User: The target is the ribonucleases P/MRP subunit Pop8-like domain-containing protein from Suillineae.

Target sequence: MTRHLFAKKYSYIHFSIKPPCTDALKIRKTVQDGLEEAFGVTTSGTYLDILWIAEGGSNVIIRVATKDASKFLAAVVTTTMSPRLSMIKETCFLPSLLLSKETST

Starting nanobody, numbered sequentially along the chain: QLQLVESGGGLVQPGGSLRLSCAASGFTFSSSIMAWVRQPHGKGLEYIATIFSLGAPPWYSDSVKGRFTISRDNAKNTLYLQMNSLKPEDTAMYYCAKTSPYYFFYGAFDYKGQGTQVTVSS

A model of the two together, with the target as the first chain:
């Protein structure tokens, strides 16, 4: 165990986007500006990947470090910046973990 | 018509390598979340790797992390799985799968191909 860090944990969040936006850089900027507005200039250490955007720009999947997920969601809810992101679903677990445990509600 | 055709399976010795390919057609490959799933004989399906459409790092199950690499070539509509350091427990039918955001969050997929057999045996 050469890194002396625990394995990174990620949260996967599905958001709707209003107005529709297909520009990943604009979506990233909106989130980063919201984090700065809500929590100050701390965005340089916040892990954020935009994984997928719907072909009409109506929704997006974003991956964040689990430790930051609540701050990320708080920033998105409180920002007045455009486009607005609204959470559809969040999971800390990926398909293989769900599949190996059998998907259950 | 949506089509996923896997190839590259075969018999290999433990410690060996294989590269699987999946030719995709009938949908916009470049904007799709793609995955490899496998099914050992007599067992259920297991997601092993997922690749996203926007260049973010792929996801890997713990059972293959560090040994397998998923990649895609959007110009050729082709998904790949490089499998290194193969073990007998990797023996399974391997499927290329297309998923959607809603199925992704429930551990499911829209469509899978016919599969390609990988057998790791001395």
């Amino acid at each position: 165990m050469t890194r002396h860090l625990f394995a990174k944990k990620y949260s996967y969040i599905h958001f709707s986007i209003k107005p529709p936006c297909t520009d990943a850089l604009k979506i990233r900027k909106t989130v980063q500006d919201g984090l700065e507005e809500a929590f100050g200039v701390t965005t340089s250490g916040t892990y954020l990947d935009i994984l997928w955007i719907a072909e009409g720009g109506s929704n997006v999947i974003i991956r964040v470090a689990t430790k930051d997920a609540s701050k990320f969601l708080a920033a998105v809810v409180t920002t007045t910046m455009s486009p607005r992101l609204s959470m559809i679903k969040e999971t800390c677990f990926l398909p293989s973990l769900l599949l190996s445990k059998e998907t259950s509600t | 018509q949506l089509q996923l055709v896997e190839s590259g399976g075969g018999l290999v010795q433990p410690g060996g390598s294989l590269r699987l390919s999946c030719a995709a057609s009938g949908f916009t490959f470049s904007s799709s979340i793609m995955a490899w799933v496998r099914q050992p004989h007599g067992k259920g399906l297991e997601y092993i790797a997922t690749i996203f459409s926007l260049g973010a790092p792929p996801w890997y199950s713990d059972s293959v992390k560090g040994r397998f690499t998923i990649s895609r070539d959007n110009a050729k509509n082709t998904l790949y799985l490089q499998m290194n350091s193969l073990k007998p427990e990797d023996t399974a039918m391997y499927y290329c799968a297309k998923t959607s955001p809603y199925y992704f969050f429930y551990g499911a997929f829209d469509y899978k191909g016919q599969g390609t057999q990988v057998t790791v045996s001395s």

Reply: All structures and binding effects here are computed predictions, not measurements.

User: Is F52I+F105A favourable or unfavourable for binding?

Reply: Strongly unfavourable, as predicted. Binder F52 rests against target L51, and binder F105 covers target Y12, I13, H14, I61, K89 and T91. Removing both rings may cost hydrophobic packing, but the mutant has no reliable pose to show which matters.

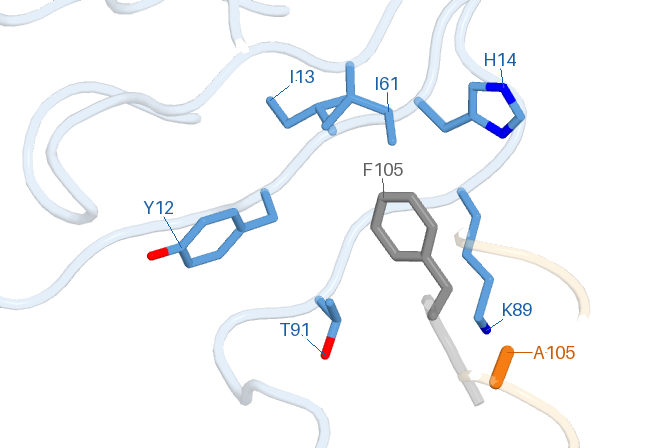
F105A overlaid on the earlier pose near target Y12, H14 and I61, with the old side chain gray, the new orange and target residues blue. The close-ups each come from a single predicted structure, whose polar contacts are dashed; only those that persist from model to model count as bonds in the text.

User: For S31K+Y103G, which way does binding move?

Reply: Upward: predicted binding improves, making this the running best. Binder K31 keeps the backbone hydrogen bond to target W52 and adds contact with target E55, plausibly helped by their opposite charges. Binder position 103 makes no stable contact either way, though its contribution cannot be separated.

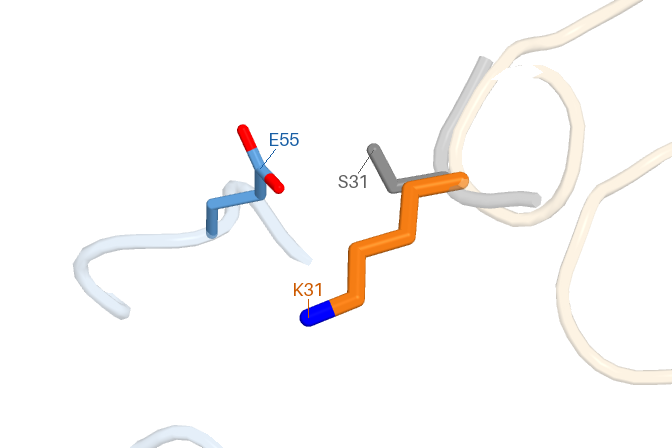
S31K beside target E55.

User: Would S53V+W59V bind any differently from the running best?

Reply: Yes, more weakly in the prediction. Binder V53 keeps the backbone bond to target L51, but V59 loses tryptophan's packing against target L94 and only grazes Y12 and R63. Binder L54 also loses its hold on target L51 and W52, while binder L45 gains contact with target E102.

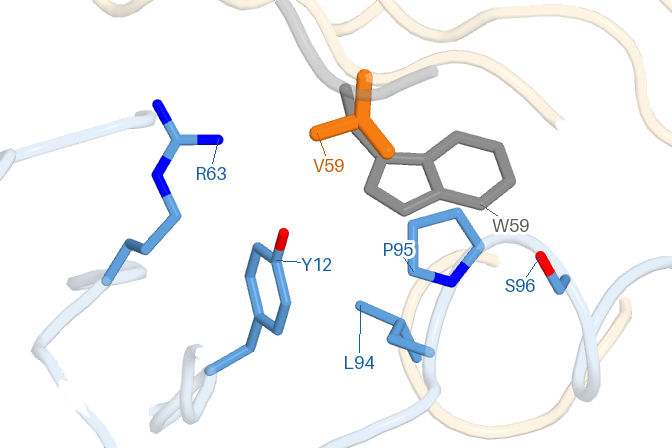
W59V with target Y12, R63 and L94.

User: How would P101G+Y106G change the interaction?

Reply: It is expected to weaken it. Binder P101 nestles against target H14, W52 and I61, whereas glycine only brushes W52. Binder position 106 loses target K89, and the pose shifts, breaking the backbone bonds to target L51. Glycine's flexibility may loosen the loop.

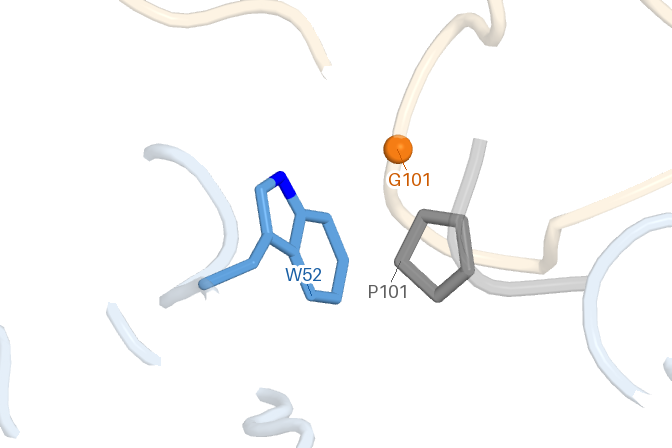
P101G near target W52, with the old binder overlaid on the new pose.

User: If we make S53D+P101A, do we lose affinity?

Reply: Yes, predicted affinity falls sharply, and no dependable pose emerges. A charge may be unwelcome where binder S53 pairs with the backbone of target L51, and alanine may poorly replace proline against target H14, W52 and I61.

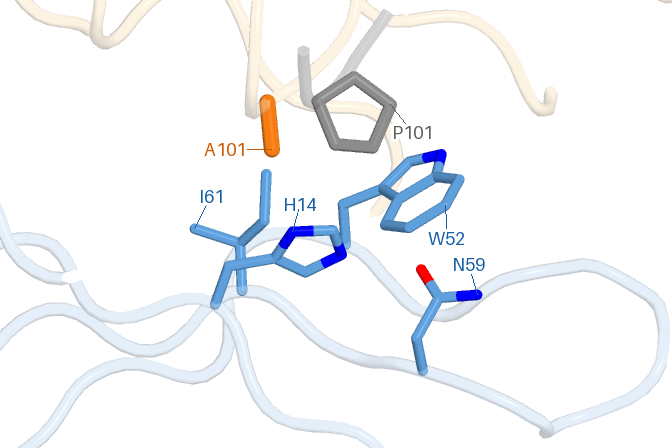
P101A overlaid on the earlier pose near target H14, W52 and I61.

User: Is P101S+Y106F favourable or unfavourable?

Reply: Unfavourable, by prediction. Binder S101 only skims target W52 and A54, while binder position 106 trades target K89 for L99. The pose moves, and binder L54 loses its backbone bond. Every replacement so far fits a need for proline's rigid, nonpolar ring, though none comes alone.

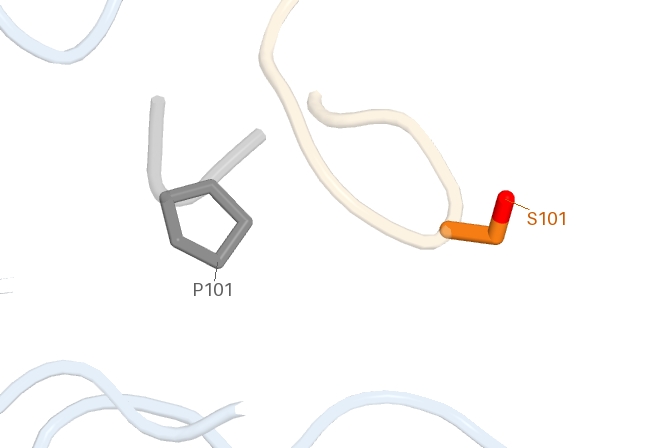
P101S, with the old binder overlaid on the new pose.

User: In which direction does A56D+P57F take binding?

Reply: Downward: modelled binding deteriorates. Binder A56 sits against target D49, but aspartate loses that contact, perhaps through charge repulsion. Binder F57 lies against target D49, L51 and R63, yet lacks proline's backbone hydrogen bond to R63.

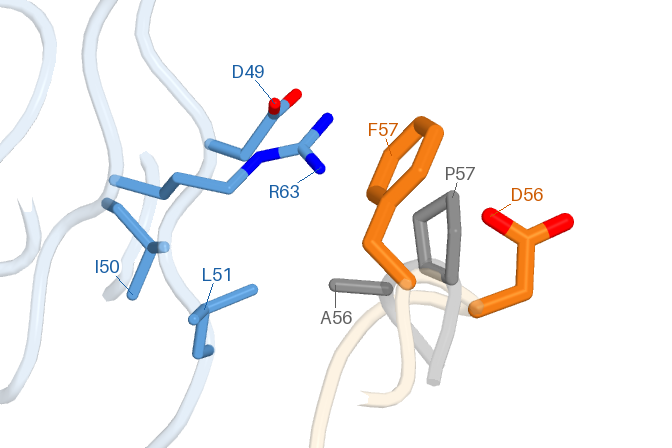
A56D+P57F with target D49, L51 and R63.

User: Would S53V+F105Q bind any differently from the running best?

Reply: Yes, it is predicted to bind more weakly. Binder V53 loses the backbone bond to target L51, and binder Q105 leaves phenylalanine's patch, barely reaching target L99. In the shifted pose, binder K31 and L54 also lose their backbone bonds, suggesting a loosened grip on the target strand.

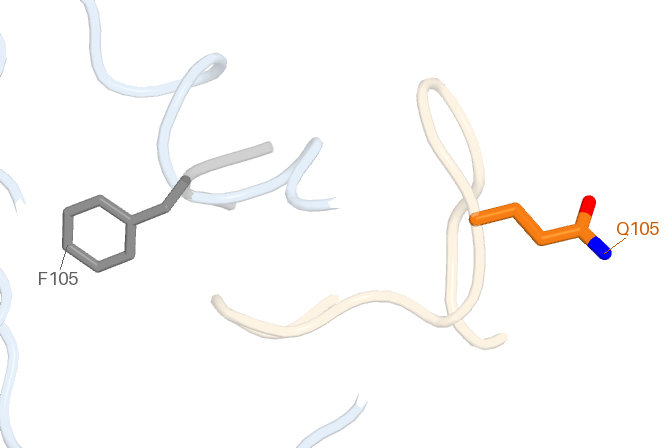
F105Q, with the old binder overlaid on the new pose.

User: How would L54V+P57G change the interaction?

Reply: It would greatly weaken the modelled interaction. Binder L54 spans target I50, L51, W52 and I53, while the shorter valine reaches only L51. Binder A56 swaps packing for a backbone bond to target D49. Both substituted positions keep their backbone bonds, so lost packing or glycine's flexibility may be responsible.

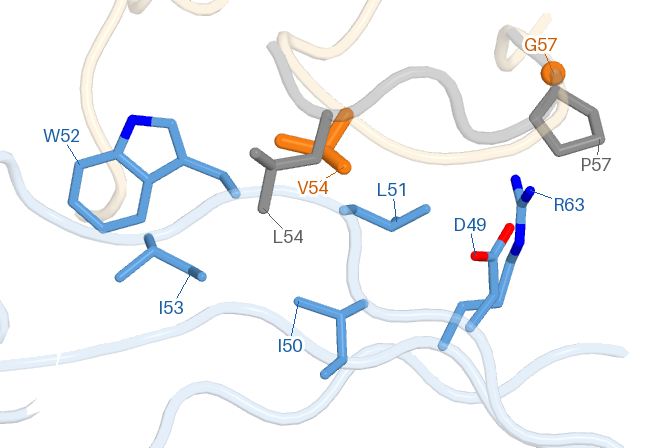
L54V+P57G with target I50, L51, W52, I53 and R63.

User: If we make F52I+F105E, do we lose affinity?

Reply: Yes, computed affinity drops steeply. The binder gives up one ring against target L51 and another against the patch around target Y12 and I61. The mutant cannot be placed reliably, so its new contacts are unknown.

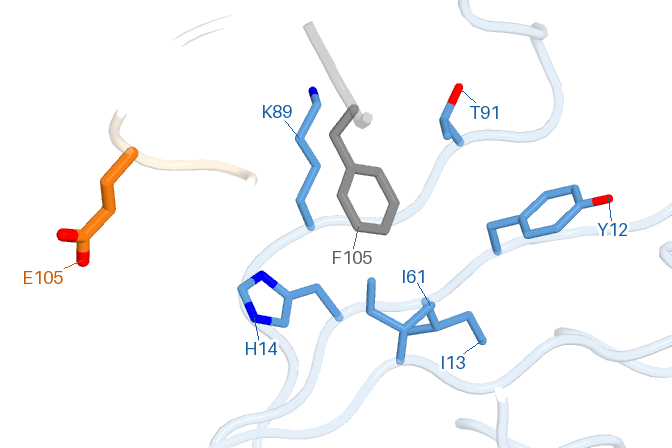
F105E overlaid on the earlier pose near target Y12, H14, I61 and K89.

User: Is F52L+Y102K favourable or unfavourable?

Reply: Very unfavourable in the prediction, with no trustworthy pose. Binder Y102 has no stable contact to lose, which casts suspicion on removing binder F52 from beside target L51. Leucine may not reproduce the flat ring's fit, though the lysine could also disturb its own loop.

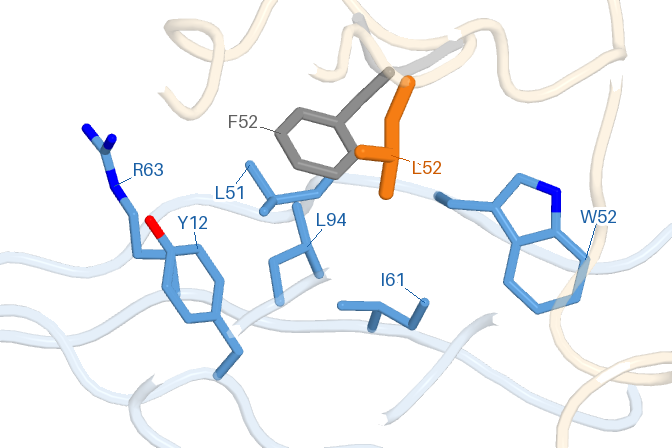
F52L with target L51, W52 and L94.

User: Which way does binding move with P58D+G107A?

Reply: Downward, according to the prediction. Binder A107 turns a glancing contact into packing against target L98, but binder D58 loses proline's light touch on target R63. Binder A56 and P57 also let go of target D49 and R63, suggesting that P58 helps shape their loop.

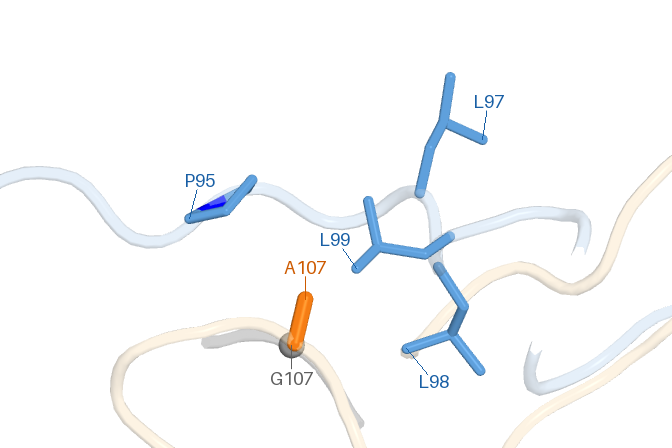
G107A with target P95, L98 and L99.

User: Would F105S+F109Y bind any differently from the running best?

Reply: Yes, more strongly as modelled, and it becomes the running best. Binder S105 gives up phenylalanine's whole patch, while position 109, previously unengaged, meets target S100 and K101. The pose shifts: binder F104 and Y106 release target Y12 and K89, binder T50 and F52 gain target L94, and binder T99 gains target L98. The ring at 105 is therefore dispensable in this pairing.

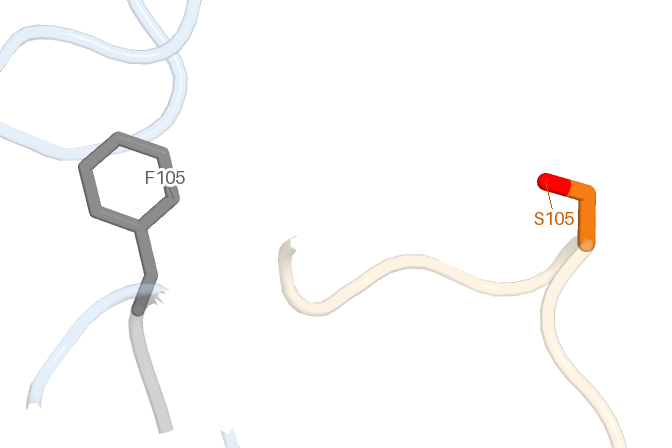
F105S, with the old binder overlaid on the new pose.

User: How would F104Y+A108S change the interaction?

Reply: It is predicted to strengthen it, and both substitutions join the running best. Binder F104 has no stable contact, but tyrosine settles against target W52, A54 and N59, a mixed surface that may suit a ring with a polar tip. Binder S100 gains a backbone bond to target L99. Binder position 108 stays unengaged but could act indirectly.

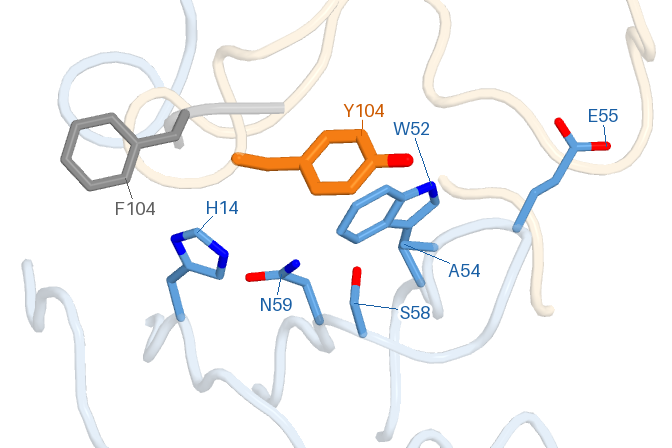
F104Y near target W52, A54 and N59, with the old binder overlaid on the new pose.

User: If we make F52L+S53L, do we lose affinity?

Reply: Yes, expected affinity falls heavily, and the pose becomes uncertain. In the running best, binder F52 bridges target L51 and L94, and binder S53 pairs with target L51. Losing the ring and adding bulk beside it could each spoil that fit.

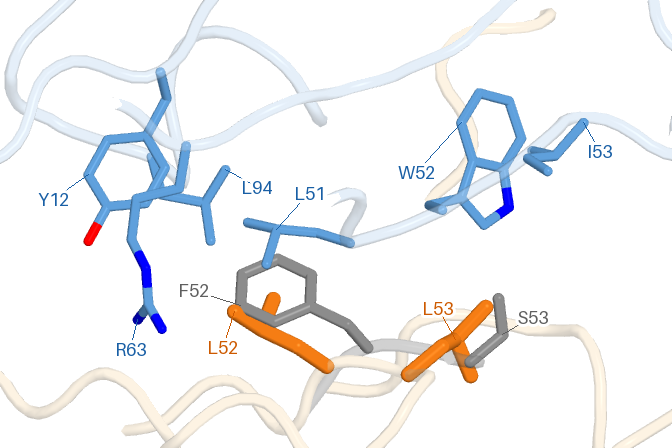
F52L+S53L with target L51, W52 and L94.

User: Is T28N+S53G favourable or unfavourable?

Reply: Unfavourable, as computed. Binder N28 keeps the hydrogen bond to target E55 and adds packing there, but binder G53 and L54 lose their backbone bonds to target L51. Glycine may leave this segment too mobile to pair well.

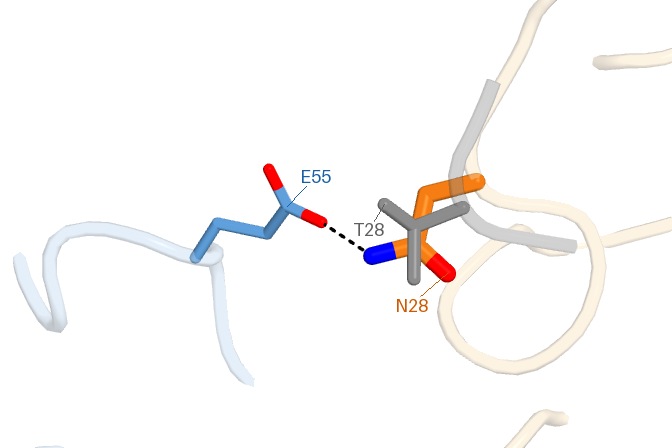
T28N beside target E55.

User: For I33V+S53D, which way does binding move?

Reply: Sharply downward in the prediction. Binder V33 still contacts target W52, but binder D53 loses the backbone bond to target L51. Binder T28 and K31 lose target E55, and K31 its bond to target W52. Aspartate may sit poorly against this nonpolar stretch, though its effect is not isolated.

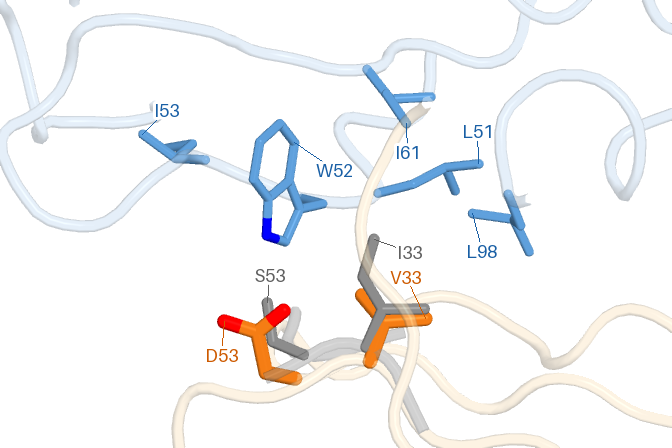
I33V+S53D with target L51, W52 and I53.

User: Which design is best overall, and what does this target want from a binder?

Reply: The best carries S31K+Y103G+F104Y+F105S+A108S+F109Y. It is predicted to bind far better than the starting nanobody, with a confidently modelled interface.

Final sequence: QLQLVESGGGLVQPGGSLRLSCAASGFTFSKSIMAWVRQPHGKGLEYIATIFSLGAPPWYSDSVKGRFTISRDNAKNTLYLQMNSLKPEDTAMYYCAKTSPYGYSYGSYDYKGQGTQVTVSS

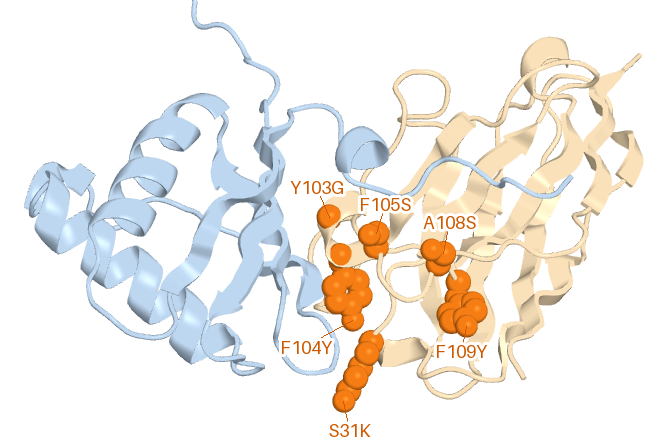
The final complex, with the target pale blue, the binder pale orange and side chains that differ from the start as orange spheres.

The predictions favour backbone pairing between binder S53 and L54 and the target strand at L51. Around it, they favour a small serine at binder position 53, leucine's reach at 54, an aromatic F52 bridging target L51 and L94, and a rigid P101 against target H14, W52 and I61.

Aromatic side chains extend the interface: binder Y47 and W59 cover the region around target L94 and P95, and binder Y104 joins I33 on target W52. At the edges, the favoured design places binder T28 and positively charged K31 by target E55, and pairs the backbones of binder S100 and Y102 with target L99 and L97.

The predictions discourage aliphatic replacements for binder F52, changes to S53 or P101, smaller side chains at 54 or 59, and aspartate at 56 or 58. Replacing binder F105 succeeds only as serine alongside F109Y. Because every mutant carries paired substitutions, these single-position preferences remain inferences.